# Reshaping a minibinder on a winged helix protein

The surface covered by the starting binder was mostly helical: a stretch near the target's N-terminus, and the end of a nearby helix with the loop that follows it. It mixed nonpolar side chains with charged groups and accessible backbone. The target was a winged helix DNA-binding domain-containing protein from Streptomyces sp. NBC_00344, possibly just one domain of it.

Target sequence: MPASAGPSGAGAVGELLHRYLAAHGPATVADFATWSGLGLPAVRTAWKELLRAGRIEPCRVGDLDEYALPAGSSRCPEPVGDVRLLPAYDNYLVGYADRRLSVEPEHEHVVRPGGGQISPTVVVDGLVRGVWRRDRTRAVALEPFDGDLGGAGAEALDAELRDISRFLAA

The starting minibinder, 73 residues long: HHYSDEEVKRMNEELEEAARNDEEEAIRMAKEILKISRKNKDFKDKMLAHVLASDLFAESNVLQRLGVELVKN

Predicted structure:
Amino acid sequence: MPASAGPSGAGAVGELLHRYLAAHGPATVADFATWSGLGLPAVRTAWKELLRAGRIEPCRVGDLDEYALPAGSSRCPEPVGDVRLLPAYDNYLVGYADRRLSVEPEHEHVVRPGGGQISPTVVVDGLVRGVWRRDRTRAVALEPFDGDLGGAGAEALDAELRDISRFLAA
Amino acid sequence: HHYSDEEVKRMNEELEEAARNDEEEAIRMAKEILKISRKNKDFKDKMLAHVLASDLFAESNVLQRLGVELVKN
Repeated sequence: MPASAGPSGAGAVGELLHRYLAAHGPATVADFATWSGLGLPAVRTAWKELLRAGRIEPCRVGDLDEYALPAGSSRCPEPVGDVRLLPAYDNYLVGYADRRLSVEPEHEHVVRPGGGQISPTVVVDGLVRGVWRRDRTRAVALEPFDGDLGGAGAEALDAELRDISRFLAA
Repeated sequence: HHYSDEEVKRMNEELEEAARNDEEEAIRMAKEILKISRKNKDFKDKMLAHVLASDLFAESNVLQRLGVELVKN
């Protein structure tokens, strides 16, 4: 009799994880645990097994390497359309905001000025590329670290500026 | 009831068709699949293999949630 049964037990968690990363990756252990509702021990076991088997690969997002993707999917789309303008995080303790912003060391002091504060940021494909502020004569002023936002698409940036402008007007 | 490989394959094809065209029917079918799966491990394992292999998995919330629930069984 051929083995026609699908995965079960620990193998099943691994197969679900692999499909999750194909659909929603790059993502972390915590992201999958939240999405699936599975306990962290089972998730970490499946994650480690897929890494060991070469079925998923670490994916750097900024200077963080806690993300993964299915093996052979290193052809990520160009980081053109994923621009976020994040407000200051005065409502989160640093521990609760365990979603780490990927920040190059020379910019850390601007992004995290102290006292648990996180500056309003411009994030392009998971990497903080600048900050923003309101000024008296304009709704939003972008302050890129490097003179541009590195791969931000004009249409995606315009859409995000409209969204944050509506948020600030509320 | 014993579910043949062909019966499970056909059930998955019907689920996929519903997932494309009629989300409420897809949800109803997913609930029925879970009901059967609680009492029939062989059916569950075969159905899970089909759901995880489906080309619609990434696009269908119903298939994703069914997959999660089949794993958690």

The structures and binding effects described here all came from computation, and none should be taken as a laboratory result.

At the outset, the binder's L52, S54, F57 and A58 met the target between E15 and A23. Its fourth helix, through Q64, R65, V68, V71 and K72, lay against target residues including L16, H24, W35, S36 and L38. Each trial changed the best design so far, which we call the baseline.

## 1. F57->S

We began with F57->S, in the loop before the binder's fourth helix, and the modelled interaction became much weaker. The phenylalanine had rested against the target's R19, whereas the serine variant could not be placed with confidence. An aromatic ring can cover the long side chain of arginine, and serine was probably too small to do that job.

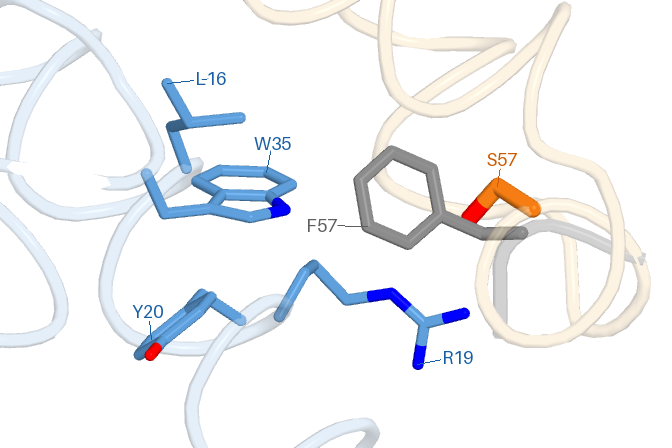
F57->S near the target's L16, R19, Y20 and W35, with the old side chain gray, the new one orange and target residues blue. Each close-up shows one of several predicted models, with close polar atoms joined by dashes; the text goes by what most predictions agree on, which may be fewer bonds.

## 2. F57->W

F57->W, at the same loop position, strengthened the modelled interaction. In a shifted pose, tryptophan kept the contact with the target's R19, reached L16 and W35, and hydrogen-bonded to the R19 backbone. Its broader ring and NH donor, which phenylalanine lacks, apparently outweighed a lost hydrogen bond from the binder's R65 to the target's W35 backbone. This became the baseline.

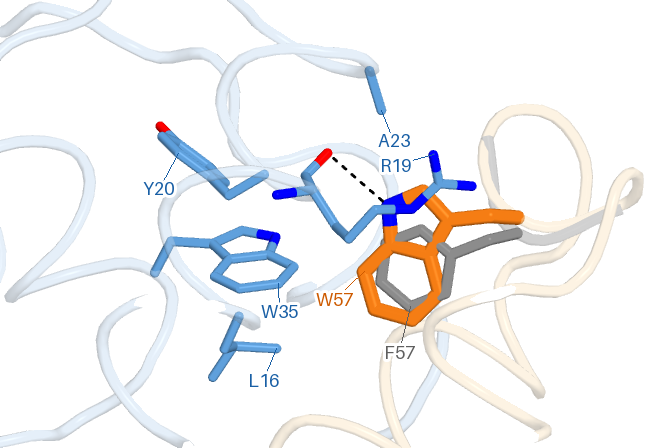
F57->W with the target's L16, R19, Y20, A23 and W35.

## 3. G67->A

With G67->A in the fourth helix, the modelled interaction weakened sharply. Glycine and alanine both only grazed the target's L16. The pose moved, and the binder's R65 lost contact with the target's Y96. Alanine usually suits a helix, and these contacts did little to explain so large a drop. The baseline stood.

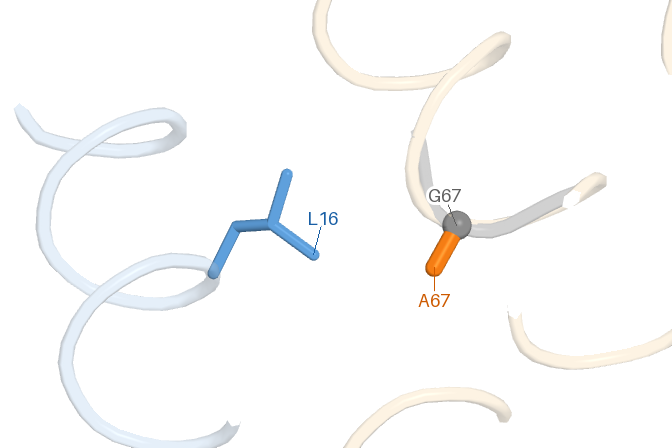
G67->A beside the target's L16.

## 4. K44->E

K44->E reversed a charge in the third helix and gave a weaker modelled interaction. Neither side chain touched the target consistently, although the pose shifted and the binder's R65 again left the target's Y96. Any effect was presumably indirect, and the change was dropped.

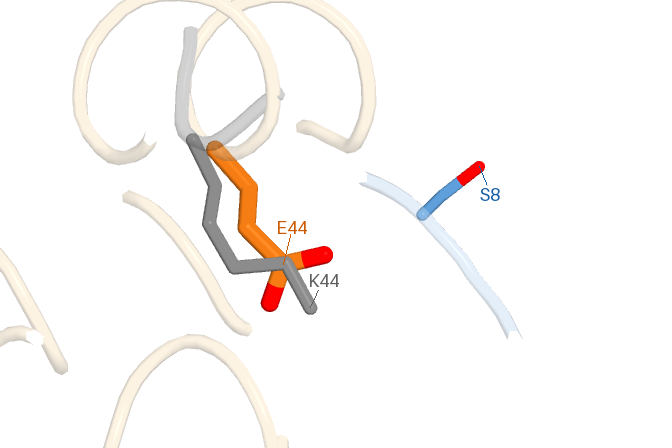
K44->E and the target's S8.

## 5. K31->R and E69->M

Pairing K31->R in the second helix with E69->M in the fourth left the modelled interaction essentially unchanged. Neither position had a stable target contact before or after. As the pose adjusted, the binder's R65 traded contact with the target's Y96 for a hydrogen bond to the W35 backbone, perhaps an even exchange. Neither change was kept.

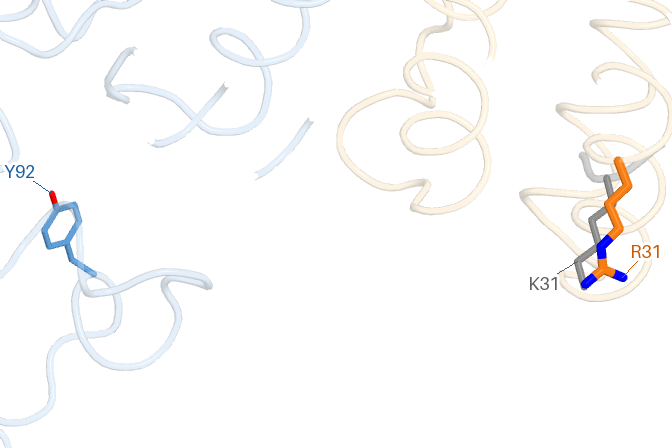
K31->R and the target's Y92.

## 6. Q64->K, E69->S and K72->L

Q64->K, E69->S and K72->L, all in the fourth helix, made the modelled interaction far weaker, and no reliable pose emerged. Q64 had hydrogen-bonded to the target's H24 and leaned on W35. K72 had bonded to the target's S36 backbone and touched L38, while E69 had no regular partner. Lysine cannot accept a hydrogen bond as glutamine can, and a leucine side chain cannot donate one. Either might have mattered, and the set was discarded.

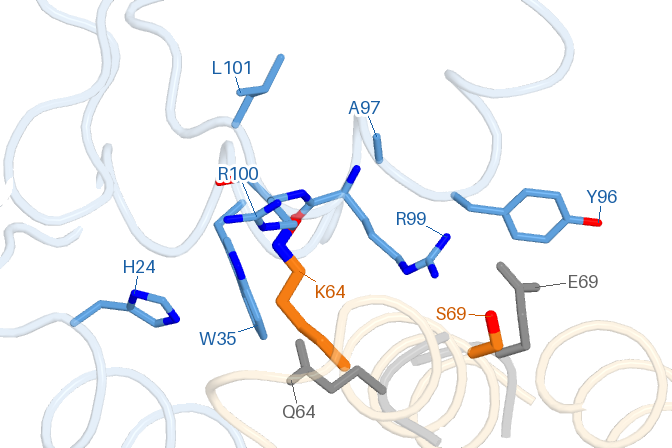
Q64->K and E69->S, with target residues including H24, W35 and Y96.

## 7. K41->M, V62->N and V68->I

Next came K41->M in the third helix with V62->N and V68->I in the fourth, and the modelled interaction was greatly weakened. In the baseline, K41 hydrogen-bonded to the target's S8, V62 had no lasting contact, and V68 sat against the target's L16, W35 and S36. The variant had no dependable pose. Isoleucine might have crowded a snug site, but the other changes could also have been responsible. None was retained.

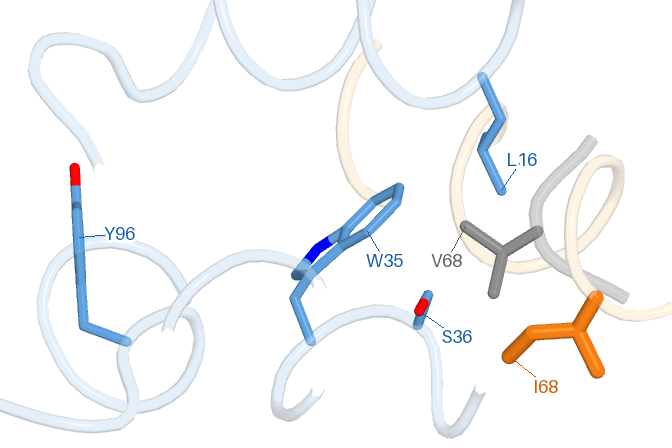
V68->I among the target's L16, W35, S36 and Y96.

## 8. K41->V and Q64->L

The modelled interaction under K41->V and Q64->L, in the third and fourth helices, was much weaker. Valine gave up the hydrogen bond to the target's S8, and leucine stayed against W35 but could not bond to H24. The pose shifted, also costing the binder's W57 its bond to the target's R19 backbone. New contacts from the binder's L52 and R65 seemingly failed to compensate, so the baseline remained.

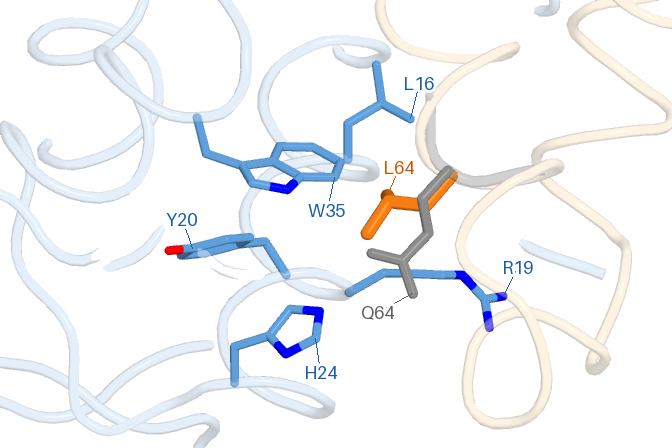
Q64->L with the target's L16, R19, Y20, H24 and W35.

## 9. I27->V and K72->M

I27->V in the second helix and K72->M at the end of the fourth weakened the modelled interaction. Position 27 went from no consistent contact to brushing the target's Y92. Methionine only skimmed the target's S36, G37 and L38, lacking the amine with which lysine had bonded to the backbone. That was a plausible cause, though the binder's K41 also lost its bond to the target's S8. The pair was set aside.

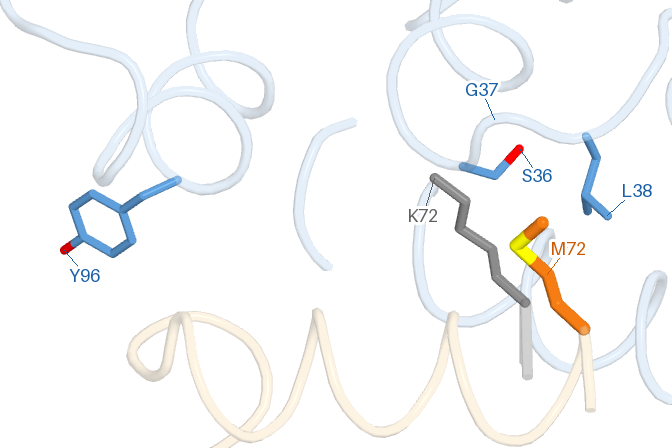
K72->M near the target's S36, G37, L38 and Y96.

## 10. E23->R and A58->K

After E23->R in the second helix and A58->K in the loop, the modelled interaction grew stronger. Alanine had scarcely reached the target's A23, whereas the longer lysine lay against both A22 and A23, probably using its hydrocarbon stem. Binder position 23 still had no steady partner. In the shifted pose, the binder's R65 regained the target's W35 backbone and left Y96, while the bond from the binder's K41 to S8 disappeared. Credit could not be divided, and both changes entered the baseline.

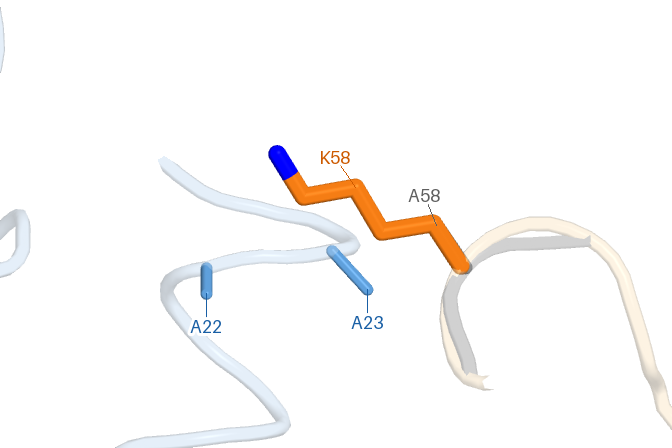
A58->K beside the target's A22 and A23.

## 11. E59->W

Introducing E59->W in the same loop weakened the modelled interaction severely, leaving the pose uncertain. The glutamate had made no regular target contact, so no lost pairing explained this. A bulky ring might have disturbed the loop that carried W57 and K58. The glutamate stayed.

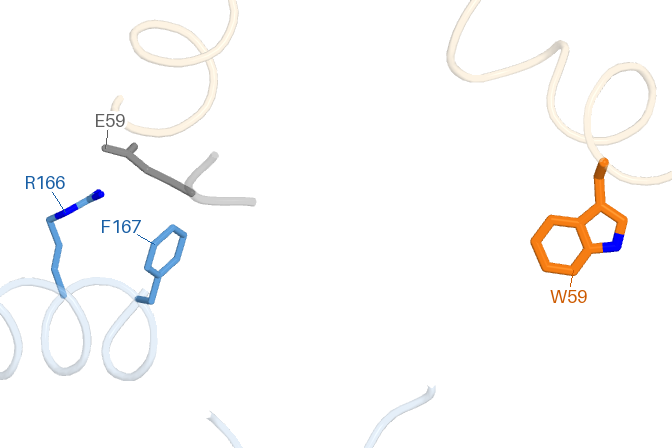
E59->W with the target's R166 and F167.

## 12. N21->Q and L52->Q

N21->Q in the first helix and L52->Q in the third produced a far weaker modelled interaction, with no trustworthy pose. N21 had no steady target contact. L52 had lain against the target's E15, L16 and R19, with a backbone hydrogen bond to R19. Placing a polar amide on that patch was the likelier problem, though it was not tested alone. Both changes were rejected.

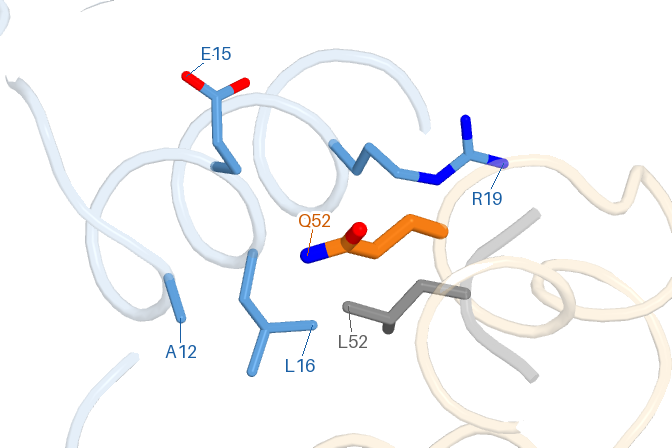
L52->Q among the target's A12, E15, L16 and R19.

## 13. K72->W

K72->W, at the end of the fourth helix, left the modelled interaction much weaker. Lysine had reached the target's S36 backbone and touched L38, but the tryptophan variant could not be positioned reliably. A flexible chain tipped with an amine seemed to suit the carbonyl at this helix end better than a rigid ring. Lysine was retained.

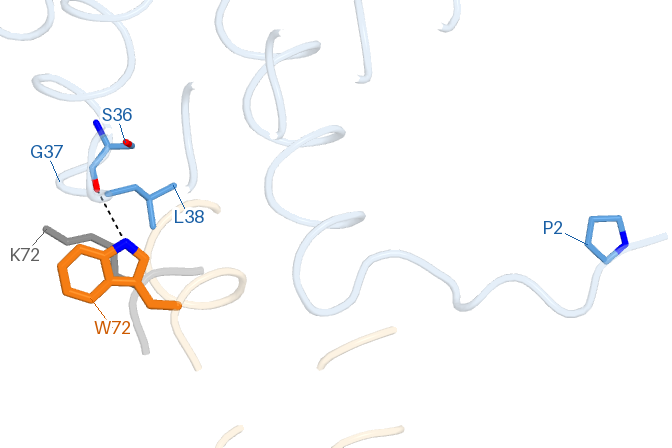
K72->W near the target's P2, S36, G37 and L38.

## 14. Q64->N

Q64->N shortened a fourth-helix side chain by one carbon, and the modelled interaction weakened drastically. Glutamine had bonded to the target's H24 while resting on W35, and with asparagine no convincing pose was found. Because the amide was preserved, the result suggested that reach mattered as well as chemistry. The baseline kept Q64.

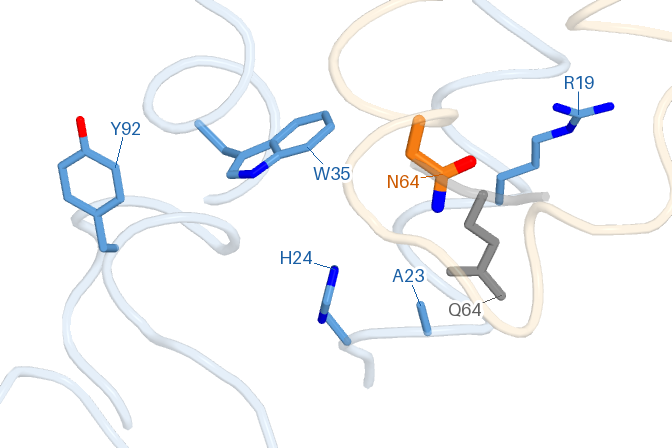
Q64->N with the target's R19, A23, H24, W35 and Y92.

## 15. D45->N, V62->L and G67->A

D45->N in the third helix, with V62->L and G67->A in the fourth, gave a stronger modelled interaction. Positions 45 and 62 had lacked steady contacts. Now the neutral asparagine met the target's P7 and S8, and the longer leucine reached the ring of F167. Position 67 still only grazed the target's L16.

The pose shifted, bringing the binder's R23, I27 and N61 against the target's D163, R166 and I164, respectively. This added surface on the target's C-terminal helix plausibly explained the gain. G67->A had fared badly alone, so its effect either depended on context or was outweighed here. All three changes were carried forward.

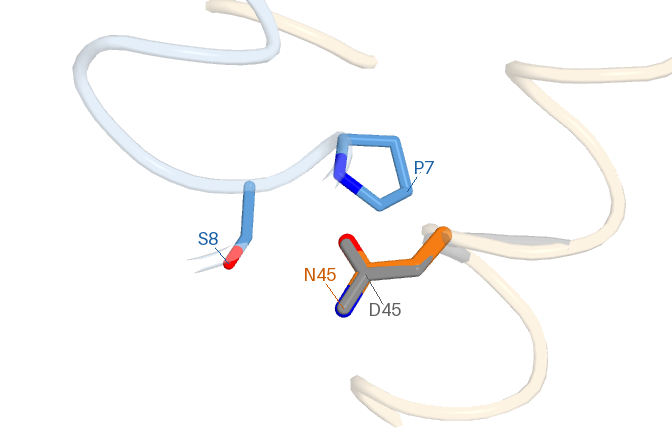
D45->N beside the target's P7 and S8.

## 16. A67->E and K72->A

With A67->E and K72->A in the fourth helix, the modelled interaction became far weaker and the pose was unresolved. A67 had lightly touched the target's L16, and K72 had bonded to the S36 backbone and contacted G37. Glutamate might have put a charge near a nonpolar side chain, while alanine removed the donor at position 72. Their effects could not be separated, and neither was kept.

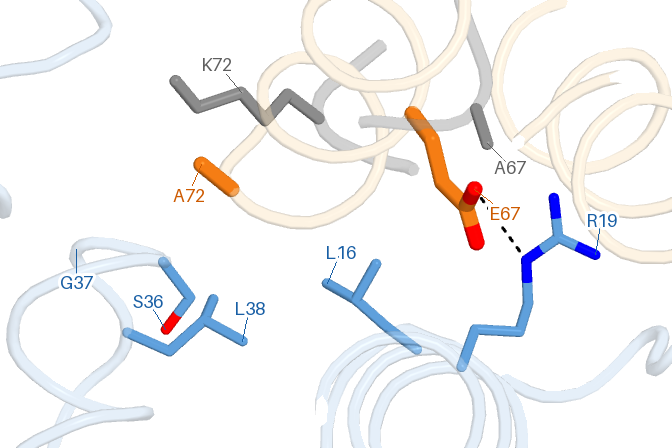
K72->A and A67->E with the target's L16, R19, S36, G37 and L38.

## What the predictions favored

The best design came from trial 15 and carried E23->R, D45->N, F57->W, A58->K, V62->L and G67->A. Its modelled interaction was far stronger than that of the starting binder, and its interface was predicted with confidence.

Final sequence: HHYSDEEVKRMNEELEEAARNDREEAIRMAKEILKISRKNKDFKNKMLAHVLASDLWKESNLLQRLAVELVKN

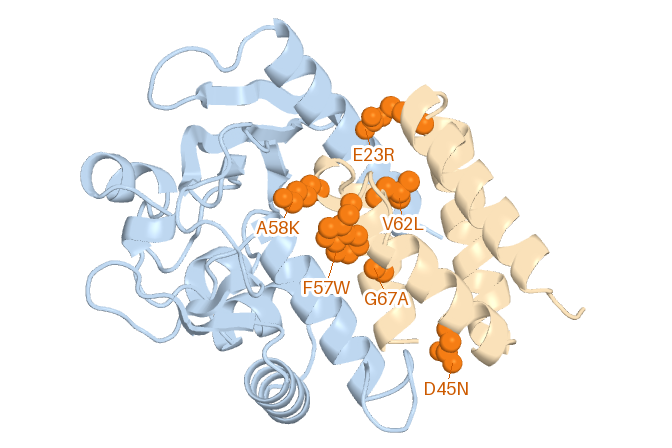
The whole final complex, with the target pale blue, the binder pale orange and side chains that differ from the start as orange spheres.

Around the target's L16 and R19, the predictions favored nonpolar cover from the binder's L52, V68 and V71, with a large aromatic hydrogen-bond donor at 57. They also favored glutamine at binder position 64 for the target's H24 and W35, and lysine at 72 for the S36 backbone. The evidence was clearest at 57, 64 and 72, where changes were tested singly.

The best model also covered the target's C-terminal helix. Binder residues including I27, L34, L62 and L66 surrounded the target's F167. Complementary charges lay alongside, with the binder's R23 forming salt bridges to the target's E160 and D163, and its E24 to R166. The binder's N45 and K58 added contacts at the edges, although none of these contributions was isolated.

The predictions argued against a small polar residue at binder position 57, a shorter amide at 64, and tryptophan at 59 or 72. More tentatively, they disfavored a polar side chain at 52, acidic ones at 44 and 67, and the loss of hydrogen-bonding groups at 64 and 72.